Nanobody against a Mesonia acyl-CoA thioesterase: mutation notes

The target is an acyl-CoA thioesterase from an unclassified Mesonia bacterium; the sequence used may be one domain of it.

Target sequence: MRRSKHVALTPLQSECKIRVRFKDCDPLQIVWHGNYLVYFEDGREAFNKKYGLDYSAIYEQEGFSLPIVQSFCEHQYSLKYGDTATVKVFLCENQAAKIHFKYEIYNQHEQLCCVGETIQVFVYKRNVDKQNELSLVIPEFYRSWQKKYQLC

Starting nanobody sequence: QVQLQESGGGLVQAGGSLRLSCAASRSDFGFVFSNWYRQPPGMQRELVATILITGLIAYADSVKGRFTISRDRARNTVYLQMNSLKPEDTGVYYCNAENLEGVYSGLQNYWGQGTQVTVSS

The two are predicted to dock like this:
Amino acid sequence: MRRSKHVALTPLQSECKIRVRFKDCDPLQIVWHGNYLVYFEDGREAFNKKYGLDYSAIYEQEGFSLPIVQSFCEHQYSLKYGDTATVKVFLCENQAAKIHFKYEIYNQHEQLCCVGETIQVFVYKRNVDKQNELSLVIPEFYRSWQKKYQLC
Amino acid sequence: QVQLQESGGGLVQAGGSLRLSCAASRSDFGFVFSNWYRQPPGMQRELVATILITGLIAYADSVKGRFTISRDRARNTVYLQMNSLKPEDTGVYYCNAENLEGVYSGLQNYWGQGTQVTVSS
């Protein structure tokens, strides 16, 4: 491993709890690896609710969508049917036109089960019959949000 | 360790063209976010173009319509085609790439050494 630097975090974070359901699991009652990305989404939605980053409102009011461009996930301990998982989401420091999240998922025994990161970008939704436009700079709505939380 | 290497810079008269290339030292390097920056003399480095692995592209207003960023997947190379060059385009051009490489690594930034572009009037 290149001796990589740890991720620089902002003070903004959230958590939510989820119950591992039967449908999340393979026949051995262990969570199928793809569902960890769904758990990341649950955590991200909790973060967005806590800090006022509602995707629907942003799209309607500002015309932007926030697609994920890259996801990374590393599994360290299995979640099982019936477990209660805690999904922690941390906003990472970033000065570019991106949103960088870190994720940690723990079971009810505080064992770290999964870690991950996602990167989102800002895409302006042009009016009908036009291609979407990637924003090179941080949009004003997001810069304002950053100032509200003392991130810039 | 991944190293980025730019090529294609030089001296050109106003109205001319240059094509910059950026290659990684590792042939399987994933260009997830690929950027071209420039640093004009005595000024701060500025982002001029970006291309995402998804194919989305953005340009700074000062270069729209004149510069084209592209990626050759077969050569794993990112290009900046610069047309209708102006003296104000003079500066050092840097290739930059950004990837998530693993847990606790964060968003990794890779920079080239820079290539000089000089546009004479």

Nobody has measured binding for any of these proteins: the structures and the effects of mutations described here all come from a computer model's predictions.

The first mutant carried three mutations to the starting sequence, which was the working design at this point: A58→E in CDR2, and V103→H and Y104→E in CDR3. A58 rested on target residues L134 and L136, V103 lay against E74 and V115, and Y104 made only slight contact with a group of residues including K5, H6, V7 and E117. Together the mutations are predicted to weaken binding greatly, so the working design stayed as it was. The model could not place this mutant reliably, so its new contacts can't be read. A charged E58 facing two leucines is a likely problem, but the three mutations were not separated.

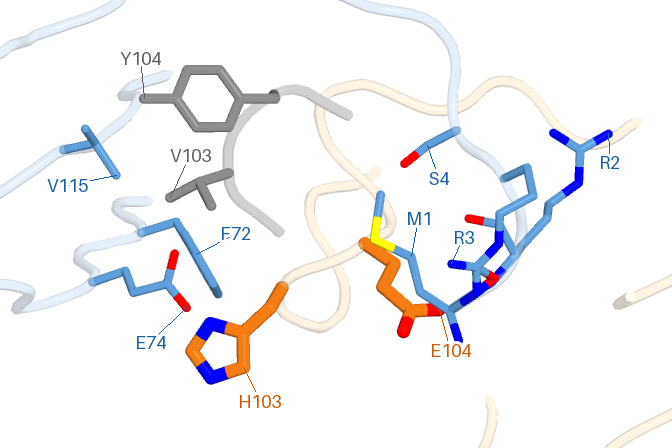
V103→H and Y104→E, with the mutant laid onto the earlier design's pose; old side chains are gray, new ones orange, and target residues, including R3, S4, F72, E74 and V115, blue. These views use one predicted model apiece and draw its polar contacts as dashes; the discussion ignores those that don't recur across predictions.

The next mutant had a single mutation, T50→W. T50 is in CDR2, where its small side chain sat against L136 of the target. Predicted binding was reduced, and T50 was kept. W50 still reached L136 and also covered L134 and K98, so the contacts alone do not explain the loss. Perhaps the large ring is simply too bulky for this spot.

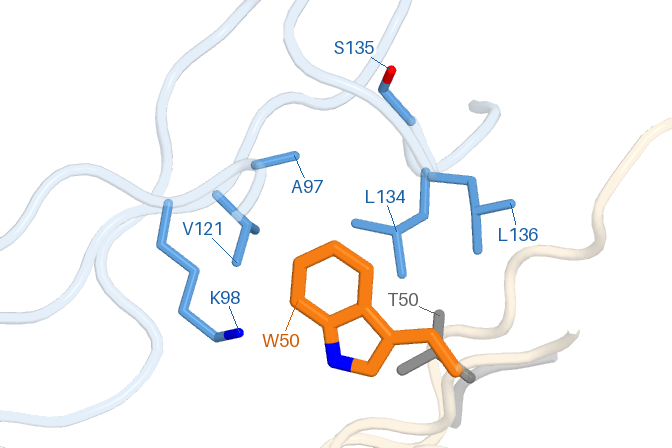
T50→W in CDR2, with target residues K98, V121, L134 and L136 among those drawn.

L107→H changed a CDR3 residue whose greasy side chain lay on I119, in one of the target's strands. This mutant is predicted to bind more weakly than the working design, which was left unchanged. H107 lost its hold on I119 and only brushed K5 and K98, while the binder's V32 picked up a contact with V69. The likely reason is that a polar ring is a poor partner for an isoleucine.

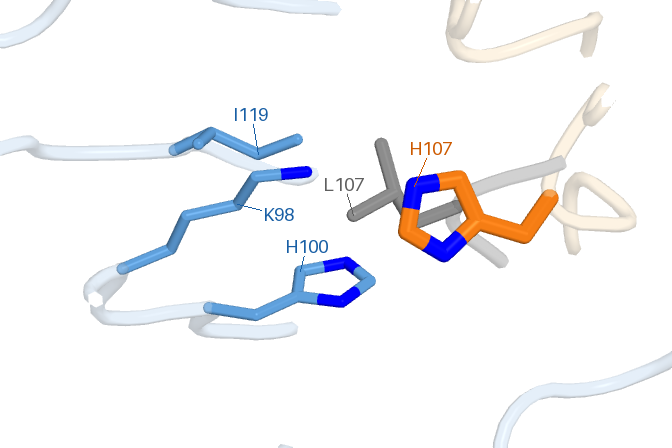
L107→H in CDR3, with target residues K98, H100 and I119.

Two CDR3 mutations were then made together, Y104→T and G106→R. Y104 touched the target only lightly, around K5, H6, V7 and E117, and G106 grazed V7, H100 and E117. The pair is predicted to weaken binding and was not carried forward. T104 had no lasting contact. R106 lay against H6 and formed a hydrogen bond with it, but the binder's L107 came away from I119. The new polar contact probably did not make up for that lost hydrophobic one, though the pair does not show which mutation did the harm.

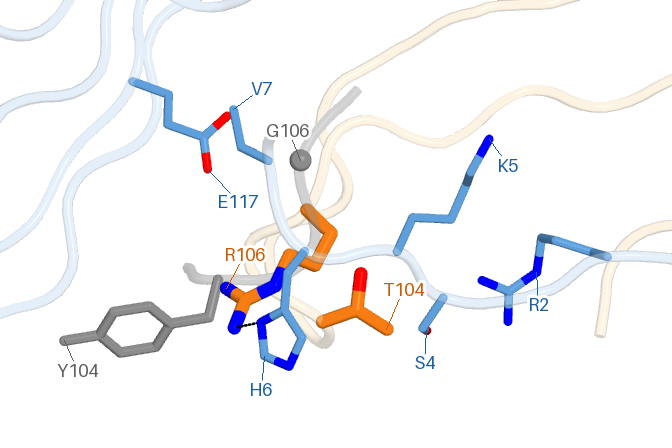
Y104→T and G106→R, with the old binder laid onto the new pose and target residues S4, K5, H6, V7 and E117 among those drawn.

Another pair joined Y59→F in CDR2 with L107→I in CDR3. Y59 just touched L136 of the target, and L107 rested on I119. Predicted binding was improved, and this mutant became the working design. F59 touched L136 as lightly as before, while I107 kept I119 and added H100. Isoleucine may suit this hydrophobic patch a little better than leucine, but the two mutations were never tested apart.

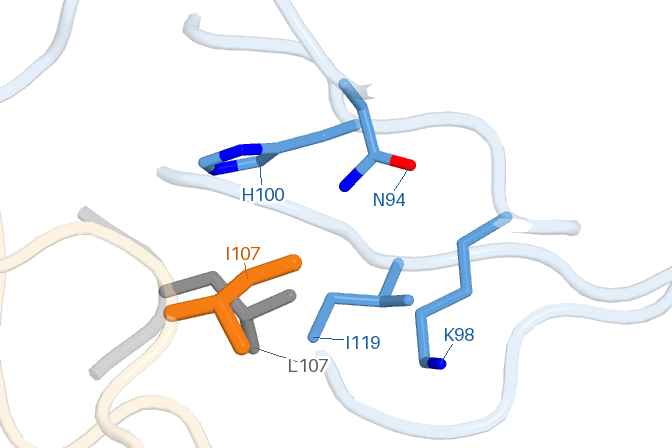
L107→I in CDR3, with target residues N94, K98, H100 and I119.

F33→L tested a CDR1 residue whose aromatic ring lay among V69, K98, I119 and V121 of the target. The mutant is predicted to bind far more weakly, so F33 stayed. The model gave no dependable placement for it, which leaves no new contacts to compare. Since leucine is also hydrophobic, the likely loss is the size and flat shape of the phenylalanine ring.

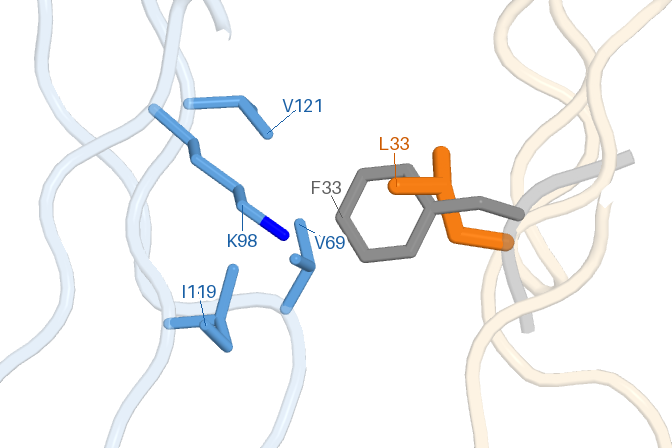
F33→L in CDR1, with target residues V69, K98, I119 and V121.

With I107→G, the side chain that had been lying on H100 and I119 was removed altogether. Predicted binding was sharply reduced, and the working design kept I107. Here too the mutant's position on the target was uncertain. Glycine has no side chain to cover I119, which fits the poor result for histidine at this position: the site seems to need hydrophobic bulk.

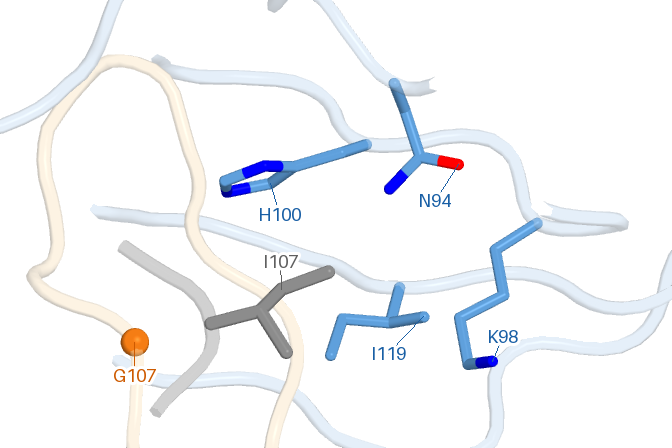
I107→G in CDR3, with the mutant laid onto the earlier design's pose and target residues N94, K98, H100 and I119.

V32→N replaced a small hydrophobic CDR1 residue that sat against Q70 of the target with a polar one of similar size. It is predicted to weaken binding by a large margin, and was dropped. N32 still lay on Q70. Elsewhere, the binder's T50 gained L134 and its L100 lost T118. These small shifts do not account for so large a drop; the switch from greasy to polar may be part of it.

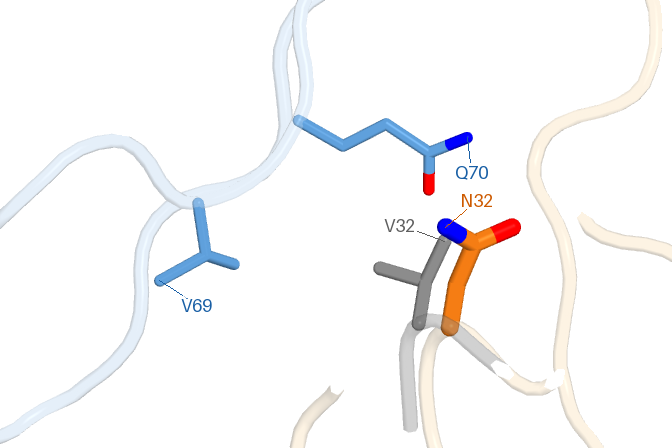
V32→N in CDR1, with target residues V69 and Q70.

I57→W came next, in CDR2, where I57 did little more than touch L134. The mutant is predicted to bind much more tightly, and it became the working design. W57 spread over Q131 and E133, and hydrogen-bonded to E133 through both its side chain and its backbone. Its neighbors joined in: L56 reached E133, A58 reached N132, and the backbone of F59 hydrogen-bonded to N132. L100 gave up F72 and T118. Tryptophan is large and can also form hydrogen bonds, which probably suits this polar loop of the target.

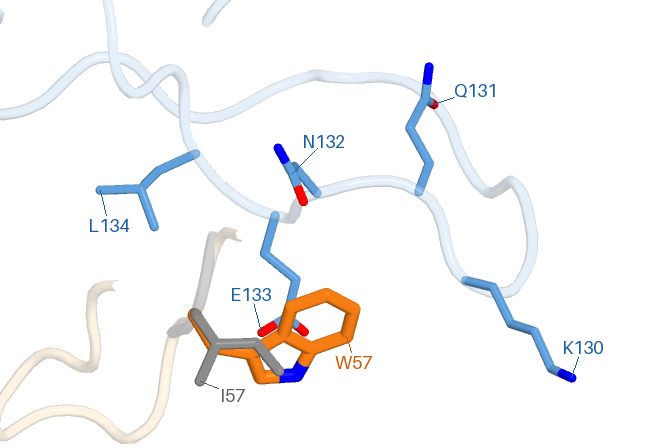
I57→W in CDR2, with target residues K130, Q131, N132, E133 and L134.

The next mutant combined A58→G in CDR2 with G102→S in CDR3. A58 now lay against N132, L134 and L136, while G102 had no lasting contact with the target. The pair is predicted to bind more weakly, and the working design did not change. G58 only skimmed the two leucines, and S102 only skimmed F72. T50 lost L136, and W57 swapped its backbone bonds with E133 for one with L134, though the binder's K64 formed a salt bridge with E133. Losing alanine's small hydrophobic side chain is a plausible cause, but the pair leaves this open.

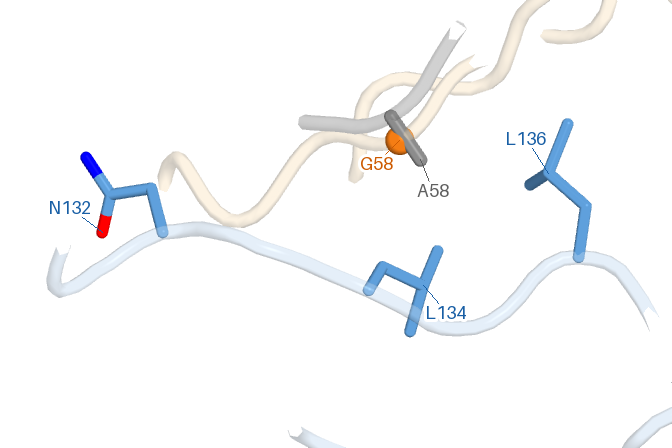
A58→G in CDR2, with target residues N132, L134 and L136.

A58→G was then paired with S105→E in CDR3. A58 had the same contacts as before, and S105 made slight contact with K5, V7 and E117. Predicted binding was reduced, and neither mutation was kept. G58 again touched the leucines only weakly, T50 again lost L136, and L56 lost E133. E105 stayed at the edge of R3, K5, V7 and E117. The mutation shared with the previous mutant is A58→G, which makes it a suspect without proving the point.

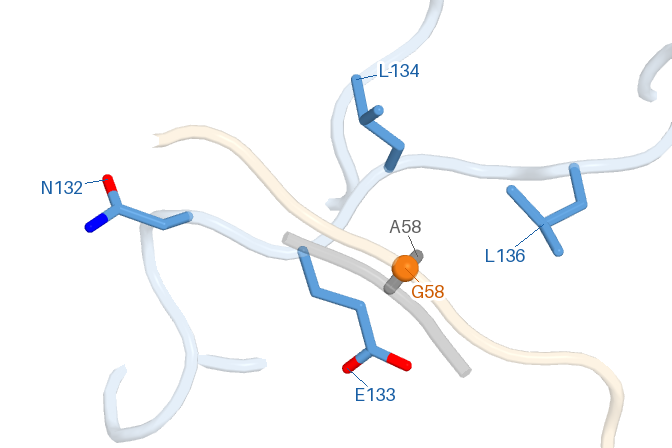
A58→G in CDR2, with target residues N132, E133, L134 and L136.

Three CDR3 mutations followed as a set: G102→S, V103→R and S105→E. G102 had no steady contact, V103 lay on F72 and E74, and S105 was at the margin near K5, V7 and E117. The set is predicted to strengthen binding, and the mutant became the working design. E105 now nestled among R3, K5, H6 and V7, with a salt bridge to K102, a side-chain hydrogen bond to the backbone of V7, and a backbone pairing with K5. S102 rested on F72, and the backbones of E101, R103 and Y104 bonded to R3 or S4. A negative charge among the target's basic residues is a likely help, though the set cannot show how much each mutation gave.

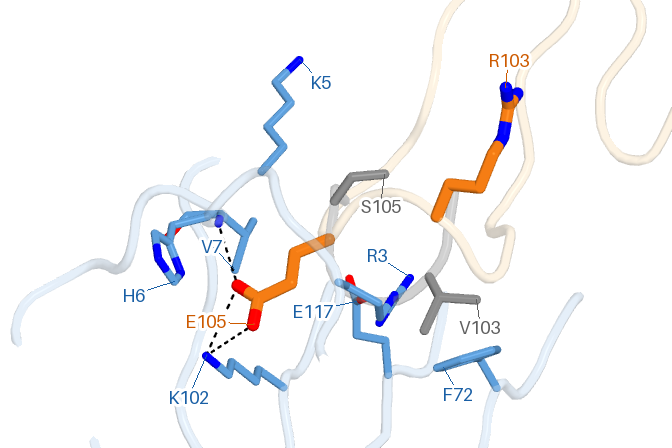
S105→E and V103→R in CDR3, with target residues R3, K5, H6, V7, F72, K102 and E117.

L100→F changed a CDR3 residue lying across Q70, F72, E117 and I119, with its backbone hydrogen-bonded to Q70. The mutant is predicted to bind far more weakly, and L100 was retained. No trustworthy pose came out of the model, so the fate of those contacts is unknown. Both residues are hydrophobic, so the larger phenylalanine ring probably does not fit where leucine does.

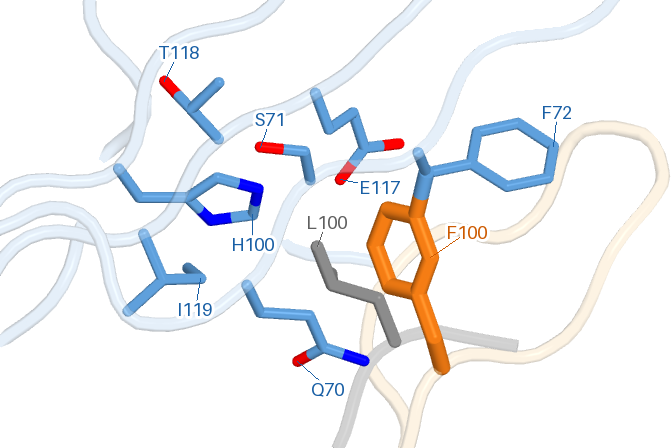
L100→F in CDR3, with target residues Q70, F72, E117 and I119 among those drawn.

Y104→G tested a residue that now lay against K5 and hydrogen-bonded to R3 through its backbone. It is predicted to weaken binding, and the working design stood. G104 barely met V7 and E117. The neighboring contacts of E101 with R3, S102 with F72 and R103 with S4 were lost as well, while E105 gained a salt bridge with R2. The tyrosine's bulk probably helps hold this stretch of CDR3 against the target.

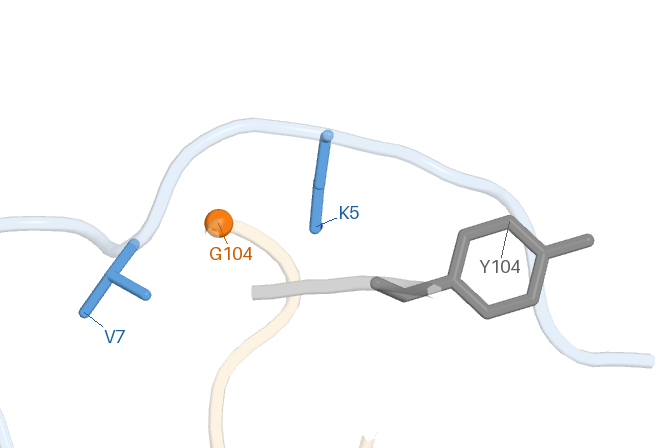
Y104→G in CDR3, with the old binder laid onto the new pose and target residues K5 and V7.

Y104→W put a larger aromatic residue in the same place, where Y104 touched K5 and R3. Predicted binding was greatly reduced, and Y104 remained. W104 moved onto V115, and the same three neighboring contacts disappeared. R103 gained F72 and a salt bridge with E74, which evidently did not compensate. Tryptophan's extra size is a likely cause, but the contacts do not show why it fared worse than glycine.

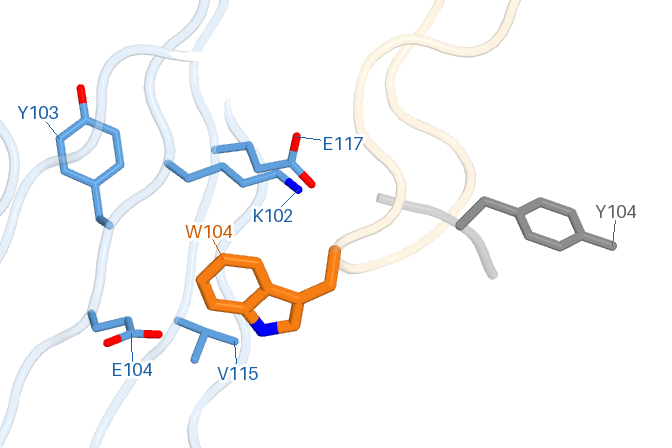
Y104→W in CDR3, with the old binder laid onto the new pose and target residues K102, V115 and E117 among those drawn.

The best design overall was therefore the one carrying Y59→F, L107→I, I57→W, G102→S, V103→R and S105→E. It is predicted to bind much more tightly than the starting nanobody.

Final nanobody sequence: QVQLQESGGGLVQAGGSLRLSCAASRSDFGFVFSNWYRQPPGMQRELVATILITGLWAFADSVKGRFTISRDRARNTVYLQMNSLKPEDTGVYYCNAENLESRYEGIQNYWGQGTQVTVSS

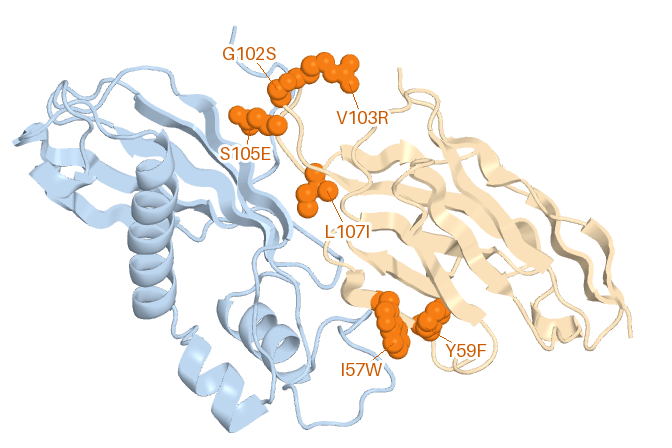
The whole final complex, with the target in pale blue, the binder in pale orange, and the side chains that differ from the start shown as orange spheres.

For this target, the predictions favor a hydrophobic core with closely fitted shapes. Position 33 wants phenylalanine against V69, K98, I119 and V121, and leucine was a poor substitute. Position 100 wants leucine, not the larger phenylalanine. Position 107 wants a branched hydrophobic residue over I119: histidine and glycine both did worse, while isoleucine's edge over leucine is uncertain because it arrived with Y59→F. At position 32, valine is favored over polar asparagine.

Around the target's 131–136 stretch, the clearest gain from a single mutation was tryptophan at 57, which covers and hydrogen-bonds to the polar loop at Q131 to E133. Bulk did not help everywhere, since tryptophan at 50 was worse than threonine. Alanine is the safest choice at 58, near L134 and L136; glutamate and glycine appeared there only in losing mutants, though always beside other mutations.

Near the target's basic residues R3, K5 and K102, a glutamate at 105 looks useful, but it was favored only together with S102 and R103, and not when paired with G58. Tyrosine is the best residue tried at 104: glycine and tryptophan each lost on their own, and threonine and glutamate lost in company. What to avoid, then, is polar or missing side chains over the hydrophobic strands, extra bulk where the fit is already close, and charge set against the leucines.